# Reading a nanobody interface with an S4 domain protein

The starting design was a nanobody modelled against strands and loops of an RNA-binding S4 domain-containing protein from Sphingosinicellaceae.

Target sequence: MRLDKFLWFARLAPSRSQAQDLCESRRLRIDGRVVDRASALVRAGSVLSWPRGDEIIVVRVEGLPERRGPYVEARGFYTDLTPGRQAVTMAAQHDPLPEGLALA

Starting nanobody: EVQLVESGGGLVQPGGSLTLSCAASGSTISSYLMAWYRQAPGKKRELVAGITSSGTAYYMDSVKGRFTISRDNAKNSVYLQMNSLRAEDTAVYYCAARSVRRGEMEEYWGQGTLVTVSS

Here is the predicted structure of the unmutated complex.
Amino acid sequence: MRLDKFLWFARLAPSRSQAQDLCESRRLRIDGRVVDRASALVRAGSVLSWPRGDEIIVVRVEGLPERRGPYVEARGFYTDLTPGRQAVTMAAQHDPLPEGLALA
Amino acid sequence: EVQLVESGGGLVQPGGSLTLSCAASGSTISSYLMAWYRQAPGKKRELVAGITSSGTAYYMDSVKGRFTISRDNAKNSVYLQMNSLRAEDTAVYYCAARSVRRGEMEEYWGQGTLVTVSS
């Protein structure tokens, strides 16, 4: 699956354009390797990392979404390995994360 | 600025174990994403394992279940416990530290420690 499409469908970016910008910034890594193309391929088991604000976001891809669905569906396609995020797992069905997370 | 020094490499038989250490100086690493990479002769450098600032570890599939990454922020150090070593694990192992400051990515590398798995 294209990296930019994955970021957008999984709600890790707020738009396809912002997902493309991130992929082309040379600040995103797949399995520790820097990528520079929005068309870079991701698969289940891929580890993605990129900066957001003052932290590095790390996710493991669990599956490939076929659409940009609601947040509860989108969160099922990755495991969030980023510090300080596990405490809101039950509240996440309620909160405006991750749309707000992607805008940071 | 962070300086990283790896140690603990050496010659070991297949099935054996080694512990690699990465000692950091210059700054504390508590907010850093820490990782181990390796590079075998004639191959690209590849990720082995990483650990987030909160202590969440992740692994390359070929080492999952055999290797364990850990961090000790009090000692400003990161470790890689390598068990059930195979000839394919022969490589120079590098410690890396990554962080963001004012939107800028910072990345630091050690000089590497050689691990040879041979009978």

Numbering runs sequentially along each chain, without an antibody scheme. All structures and outcomes here were predicted by computation, and none was tested experimentally.

The binder's Leu33 in CDR1 and Tyr58 in CDR2 together covered a hydrophobic patch formed by target Val47, Ile56, Val58 and Leu81. In CDR3, Val100 and Met105 lay against target Pro51 and Ile56, while binder Arg98 and Glu107 both met target Arg29. Framework residues Tyr37 and Leu47 rested on the loop around target Gly32.

## Candidate 1

Taking on Tyr58Met and Arg98Asn was predicted to cause a large loss of binding. Binder Tyr58 had covered target Val47, Val58 and Leu81, and binder Arg98 had hydrogen-bonded to target Ser49. Flexible methionine may have replaced the broad ring poorly, but neither substitution was tested alone.

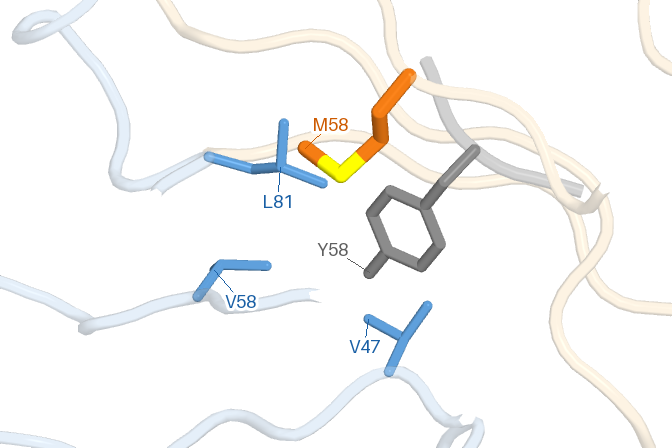
Tyr58Met beside target Val47, Val58 and Leu81, with the old side chain gray, the new one orange and target residues blue. Here and below, any dashes link polar atoms that lie close in one sampled model; some don't hold up in repeat predictions, and the text doesn't count them.

## Candidate 2

Against the running best, still the starting design, the Leu33Tyr and Ser54Tyr variant lost heavily on predicted affinity. Binder Leu33 had touched target Ile56 and Val58, and Ser54 in CDR2 had met target Pro83. Either new ring might have crowded its site.

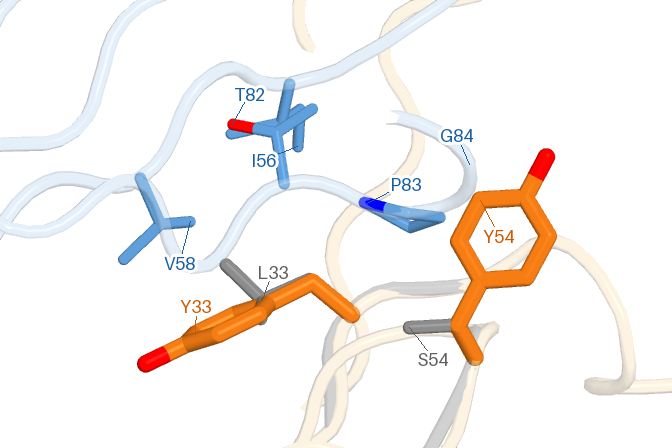
Ser54Tyr and Leu33Tyr near target Ile56, Val58 and Pro83.

## Candidate 3

With Tyr58Phe and Glu107Asp included, the binder was expected to underperform the running best. The first removed a hydroxyl from the ring on the hydrophobic patch, and the second shortened the acid paired with target Arg29. No reliable complex emerged to show what became of either contact.

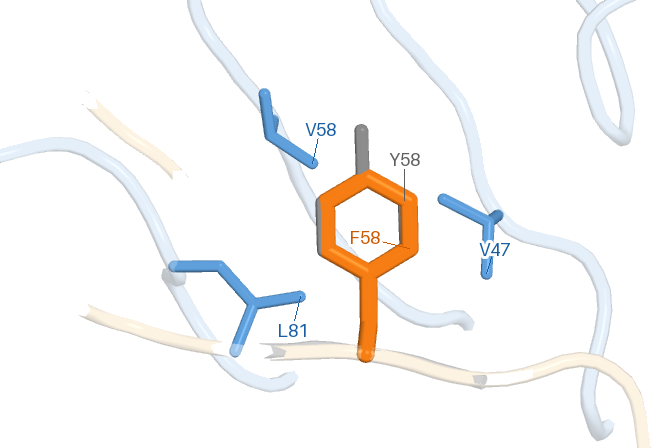
Tyr58Phe with target Val47, Val58 and Leu81.

## Candidate 4

Adopting Val100Leu and Gly103Gln in CDR3 sharply reduced modelled binding. The valine had fitted against target Pro51, Asp54 and Ile56, and the glycine backbone had hydrogen-bonded to target Arg27. Extra bulk, or the loss of glycine's flexibility, may have disturbed the loop.

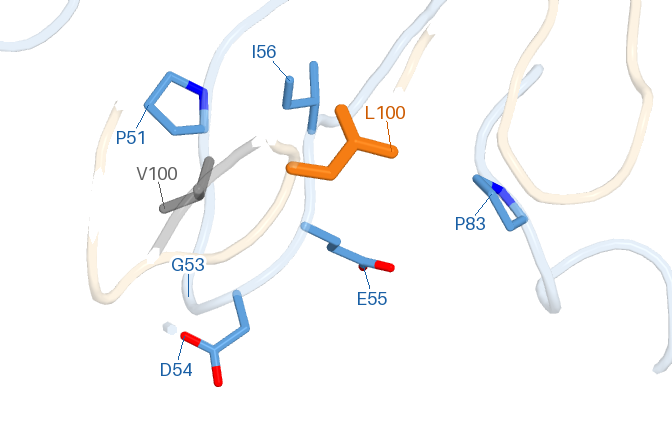
Val100Leu among target Pro51, Asp54, Glu55 and Ile56.

## Candidate 5

The Tyr58Lys and Glu107Ser variant fell far behind the running best on computed affinity. It put a charge where the binder's ring had covered hydrophobic side chains, and removed the salt-bridge partner of target Arg29. Both changes were plausibly costly.

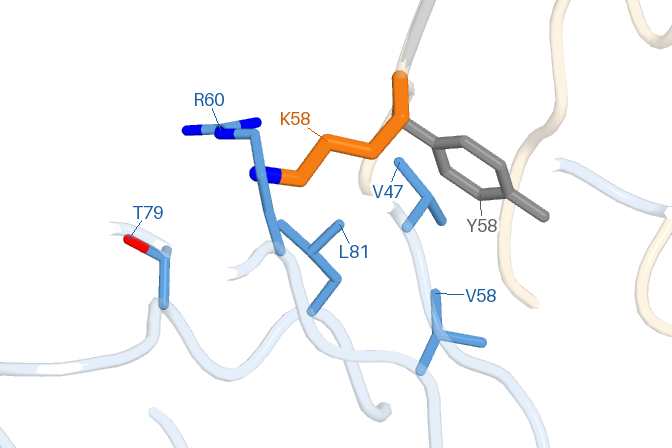
Tyr58Lys near target Val47, Val58, Arg60 and Leu81.

## Candidate 6

Carrying Ser54Trp alone, the binder was predicted to trail the running best badly. The small serine had sat against target Pro83, probably with little room for an indole. Candidate 2, with tyrosine there, fitted the same reading.

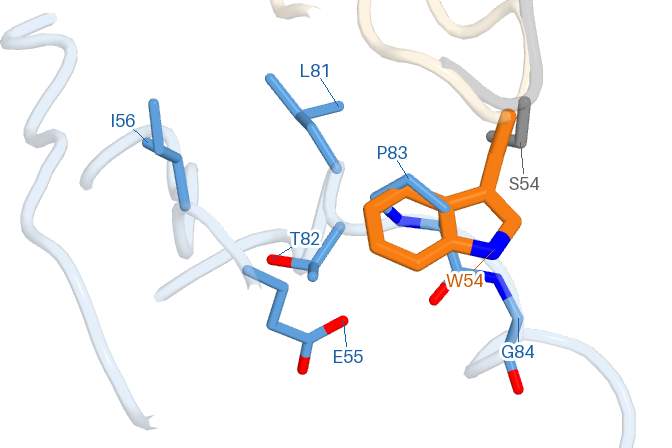
Ser54Trp beside target Thr82, Pro83 and Gly84.

## Candidate 7

Introducing Ser53Tyr and Tyr58Phe in CDR2 brought a predicted loss of binding. Binder Ser53 had only grazed target Pro83. A bulky ring there, or the missing hydroxyl at binder position 58, could have been responsible, but the variant could not be placed reliably.

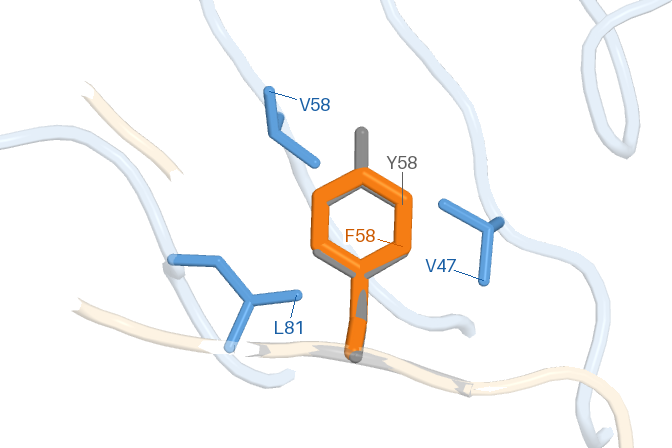
Tyr58Phe alongside target Val47, Val58 and Leu81.

## Candidate 8

Against the running best, the Glu107Gln variant lost on modelled affinity. Glutamine kept the length of this CDR3 side chain but removed its charge, suggesting that the salt bridge to target Arg29 mattered.

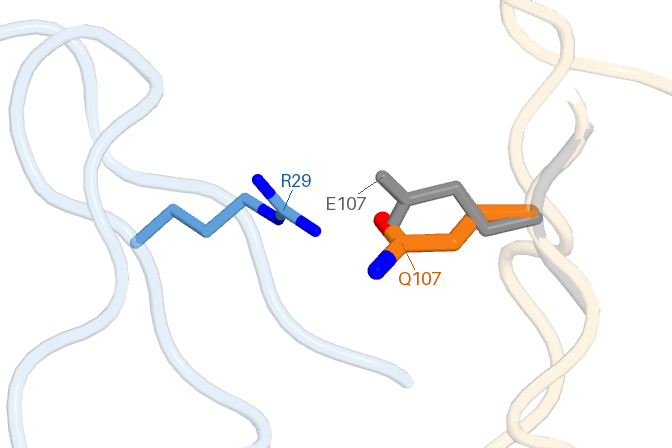
Glu107Gln with target Arg29.

## Candidate 9

With only Glu107Asp, the binder was expected to fall far short of the running best. Aspartate kept the charge but was one methylene shorter, so in this setting it may have struggled to reach target Arg29. Why candidate 3, which also carried it, suffered less was unclear.

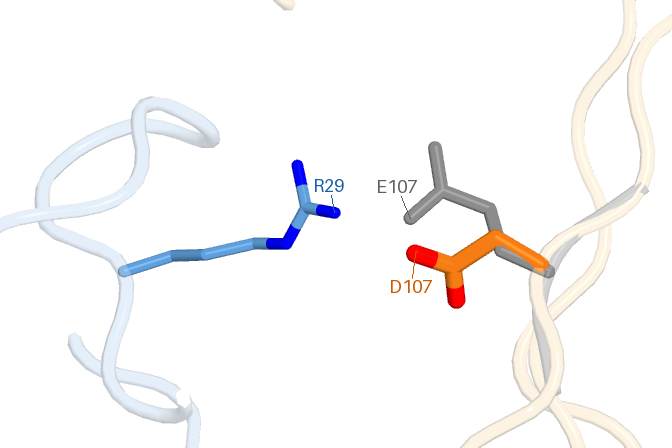
Glu107Asp with target Arg29.

## Candidate 10

Taking on Thr52Leu in CDR2 improved predicted binding. Threonine had touched target Pro83, whereas leucine lay against target Val58 and Leu81, probably extending the nonpolar cover of the hydrophobic patch. Framework Lys44 also gained contact with target Arg33. This candidate became the running best.

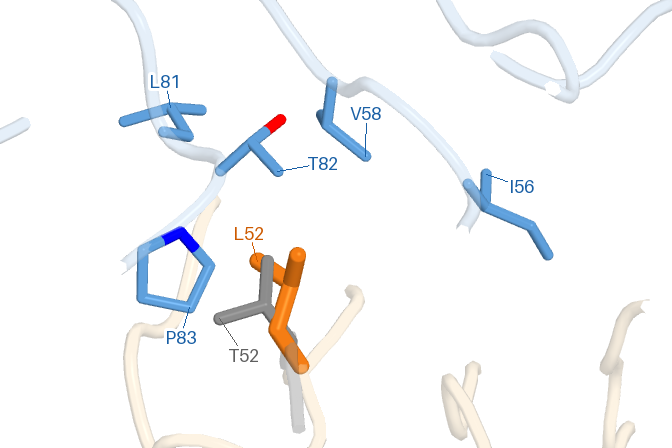
Thr52Leu among target Val58, Leu81 and Pro83.

## Candidate 11

Against the new running best, the Glu107Asp variant lost heavily on computed affinity. Glutamate had still been paired with target Arg29, and the leucine in CDR2 apparently did not help the binder tolerate a shorter acid.

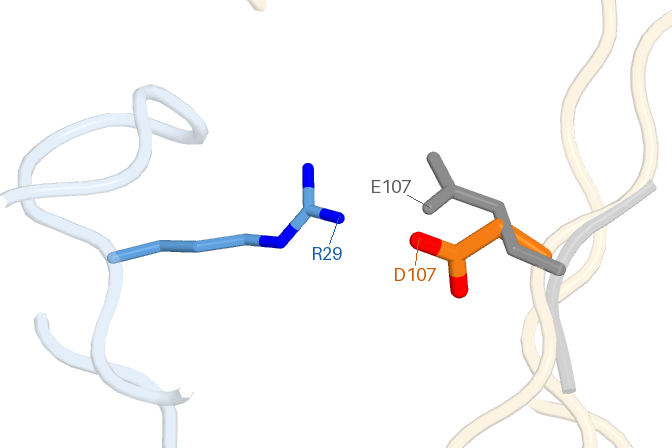
Glu107Asp beside target Arg29.

## Candidate 12

With Ser99Val and Glu107Asp together, the binder was predicted to do far worse than the running best. Ser99 in CDR3 had only brushed target Ile56. Valine there did not rescue the shortened partner of target Arg29, which remained the likelier problem.

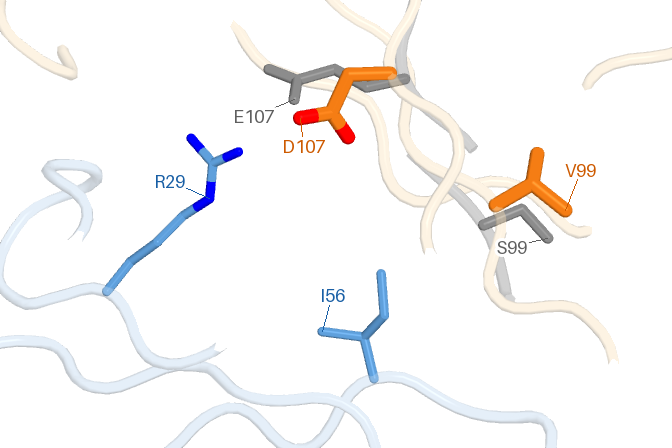
Glu107Asp and Ser99Val with target Arg29 and Ile56.

## Candidate 13

Adopting Arg98Thr and Ser99Val gave an improvement in modelled binding. Binder Arg98 had held a positive charge near target Arg29, while the neutral threonine settled against target Ile56. Binder Val99, like the serine, made only marginal contact.

Binder Met105 gained contacts with target Arg29 and Trp50, and binder Val100 with target Glu55, although target Gly32 lost its hydrogen bond to framework Tyr37 and its contact with framework Leu47. Relief of repulsion was a plausible explanation, but Arg98Thr was never isolated. Both substitutions were carried forward.

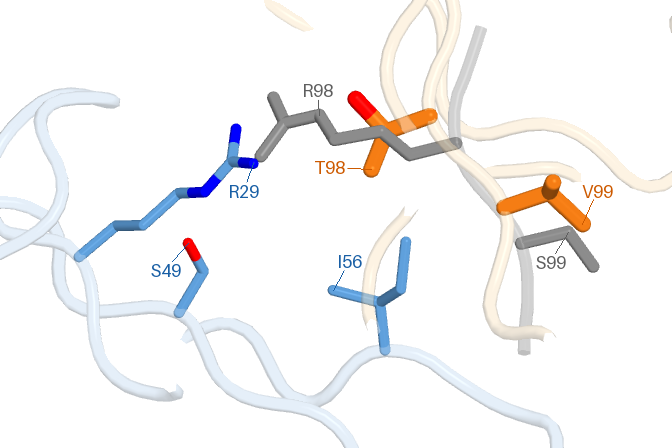
Arg98Thr and Ser99Val near target Arg29, Ser49 and Ile56.

## Candidate 14

The Tyr58His and Thr98Ser variant ranked far below the running best on predicted affinity. Histidine offered the hydrophobic patch a smaller, more polar ring, and serine lacked the methyl group of the threonine that had met target Ile56. Both may have weakened nonpolar packing.

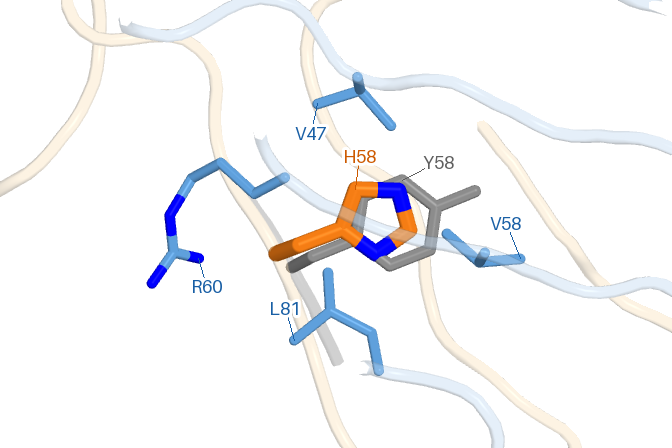
Tyr58His beside target Val47, Val58, Arg60 and Leu81.

## Candidate 15

With Met105Trp included, the binder was expected to track the running best closely. Tryptophan kept methionine's partners, reached target Arg27 and Ser49, and hydrogen-bonded to that arginine's backbone. Binder Val100, however, lost touch with target Asp54 and Glu55, perhaps cancelling the gain. Methionine was retained.

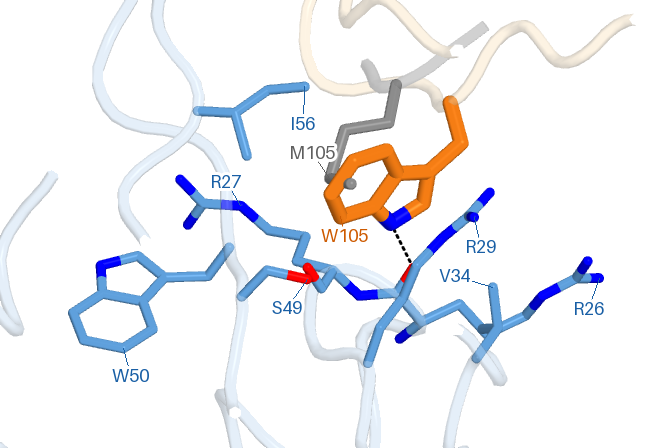
Met105Trp among target Arg27, Arg29, Ser49, Trp50 and Ile56.

## Candidate 16

Introducing Tyr58Met and Gly103Tyr caused a steep drop in computed binding. The binder again gave up its ring on the hydrophobic patch, and gained bulk where glycine had skimmed target Arg27 and Pro51. The two effects could not be separated.

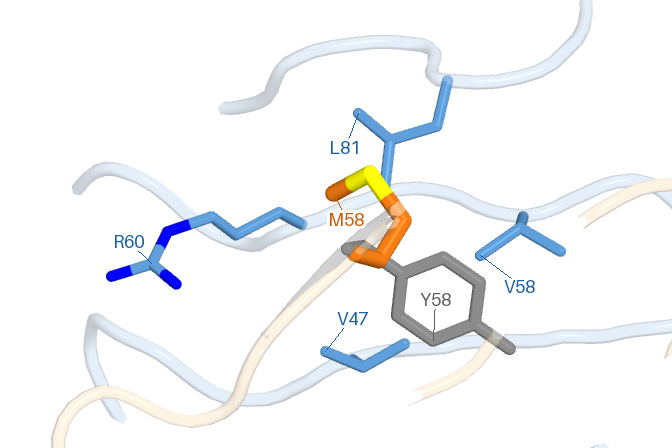
Tyr58Met near target Val47, Val58, Arg60 and Leu81.

## Candidate 17

Against the running best, the Thr56Ser and Glu107Asp variant won on predicted affinity. Position 56 in CDR2 only grazed target Leu81, before and after. Aspartate preserved the salt bridge to target Arg29, and binder Met105 gained a backbone hydrogen bond to that arginine.

Aspartate had fared badly earlier, so replacing binder Arg98 may have let a shorter acid fit, though Thr56Ser could also have contributed. Both substitutions joined the running best.

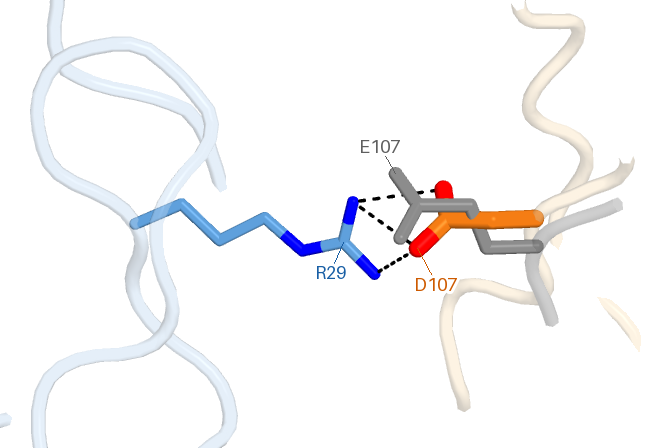
Glu107Asp alongside target Arg29.

## Candidate 18

Carrying Val100Arg and Met105Ser, the binder was predicted to underperform the running best by a wide margin. Both original side chains had lain against target Pro51 and Ile56. A long charged residue and a small polar one probably stripped away much of this CDR3 packing.

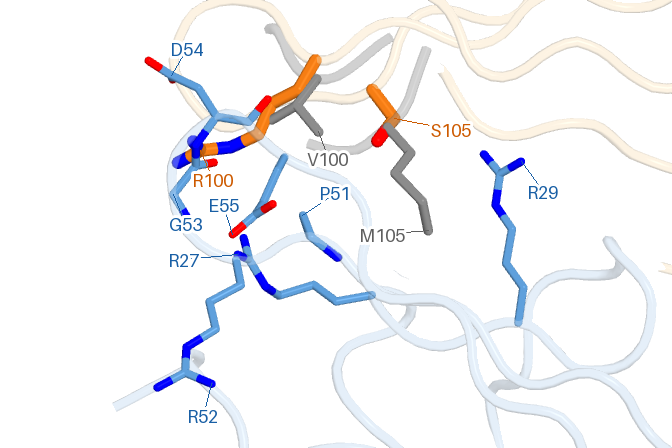
Met105Ser and Val100Arg near target Arg29, Pro51, Asp54 and Glu55.

## Candidate 19

Taking on Gly103Asp left modelled binding essentially unchanged. Glycine had lightly touched target Arg27 and Pro51. Aspartate made a backbone hydrogen bond to the arginine but no salt bridge, which may explain why its charge added little. Glycine stayed.

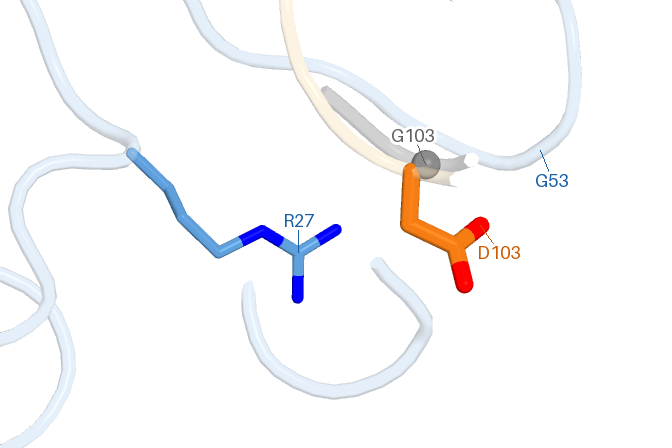
Gly103Asp with target Arg27 and Gly53.

## What the target wants from a binder

Candidate 17 was the best overall, with far better predicted binding than the start. It carried Thr52Leu, Thr56Ser, Arg98Thr, Ser99Val and Glu107Asp, and its interface was modelled with confidence.

Final nanobody: EVQLVESGGGLVQPGGSLTLSCAASGSTISSYLMAWYRQAPGKKRELVAGILSSGSAYYMDSVKGRFTISRDNAKNSVYLQMNSLRAEDTAVYYCAATVVRRGEMEDYWGQGTLVTVSS

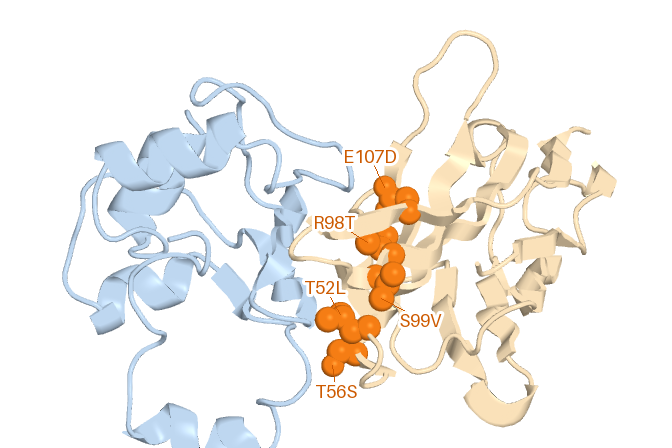
The final complex, with the target pale blue, the binder pale orange and side chains that differ from the start as orange spheres.

The predictions favored nonpolar cover over target Val47, Val58 and Leu81, supplied by binder Leu52 and Tyr58. Every candidate that replaced this tyrosine did worse, though each had a second substitution. Around target Ile56 and Pro51, the favored design used binder Leu33, Thr98, Val100 and a large hydrophobic residue at 105, where methionine and tryptophan did about equally well.

Near target Arg29, the predictions favored an acid at binder position 107, with threonine and valine at 98 and 99. Aspartate succeeded only alongside that pair and Ser56, so the useful length of the acid appeared to depend on its surroundings.

On the binder, the predictions argued against bulky rings at 54, a neutral residue at 107, and exchanging the hydrophobic pair at 100 and 105 for charged or polar side chains.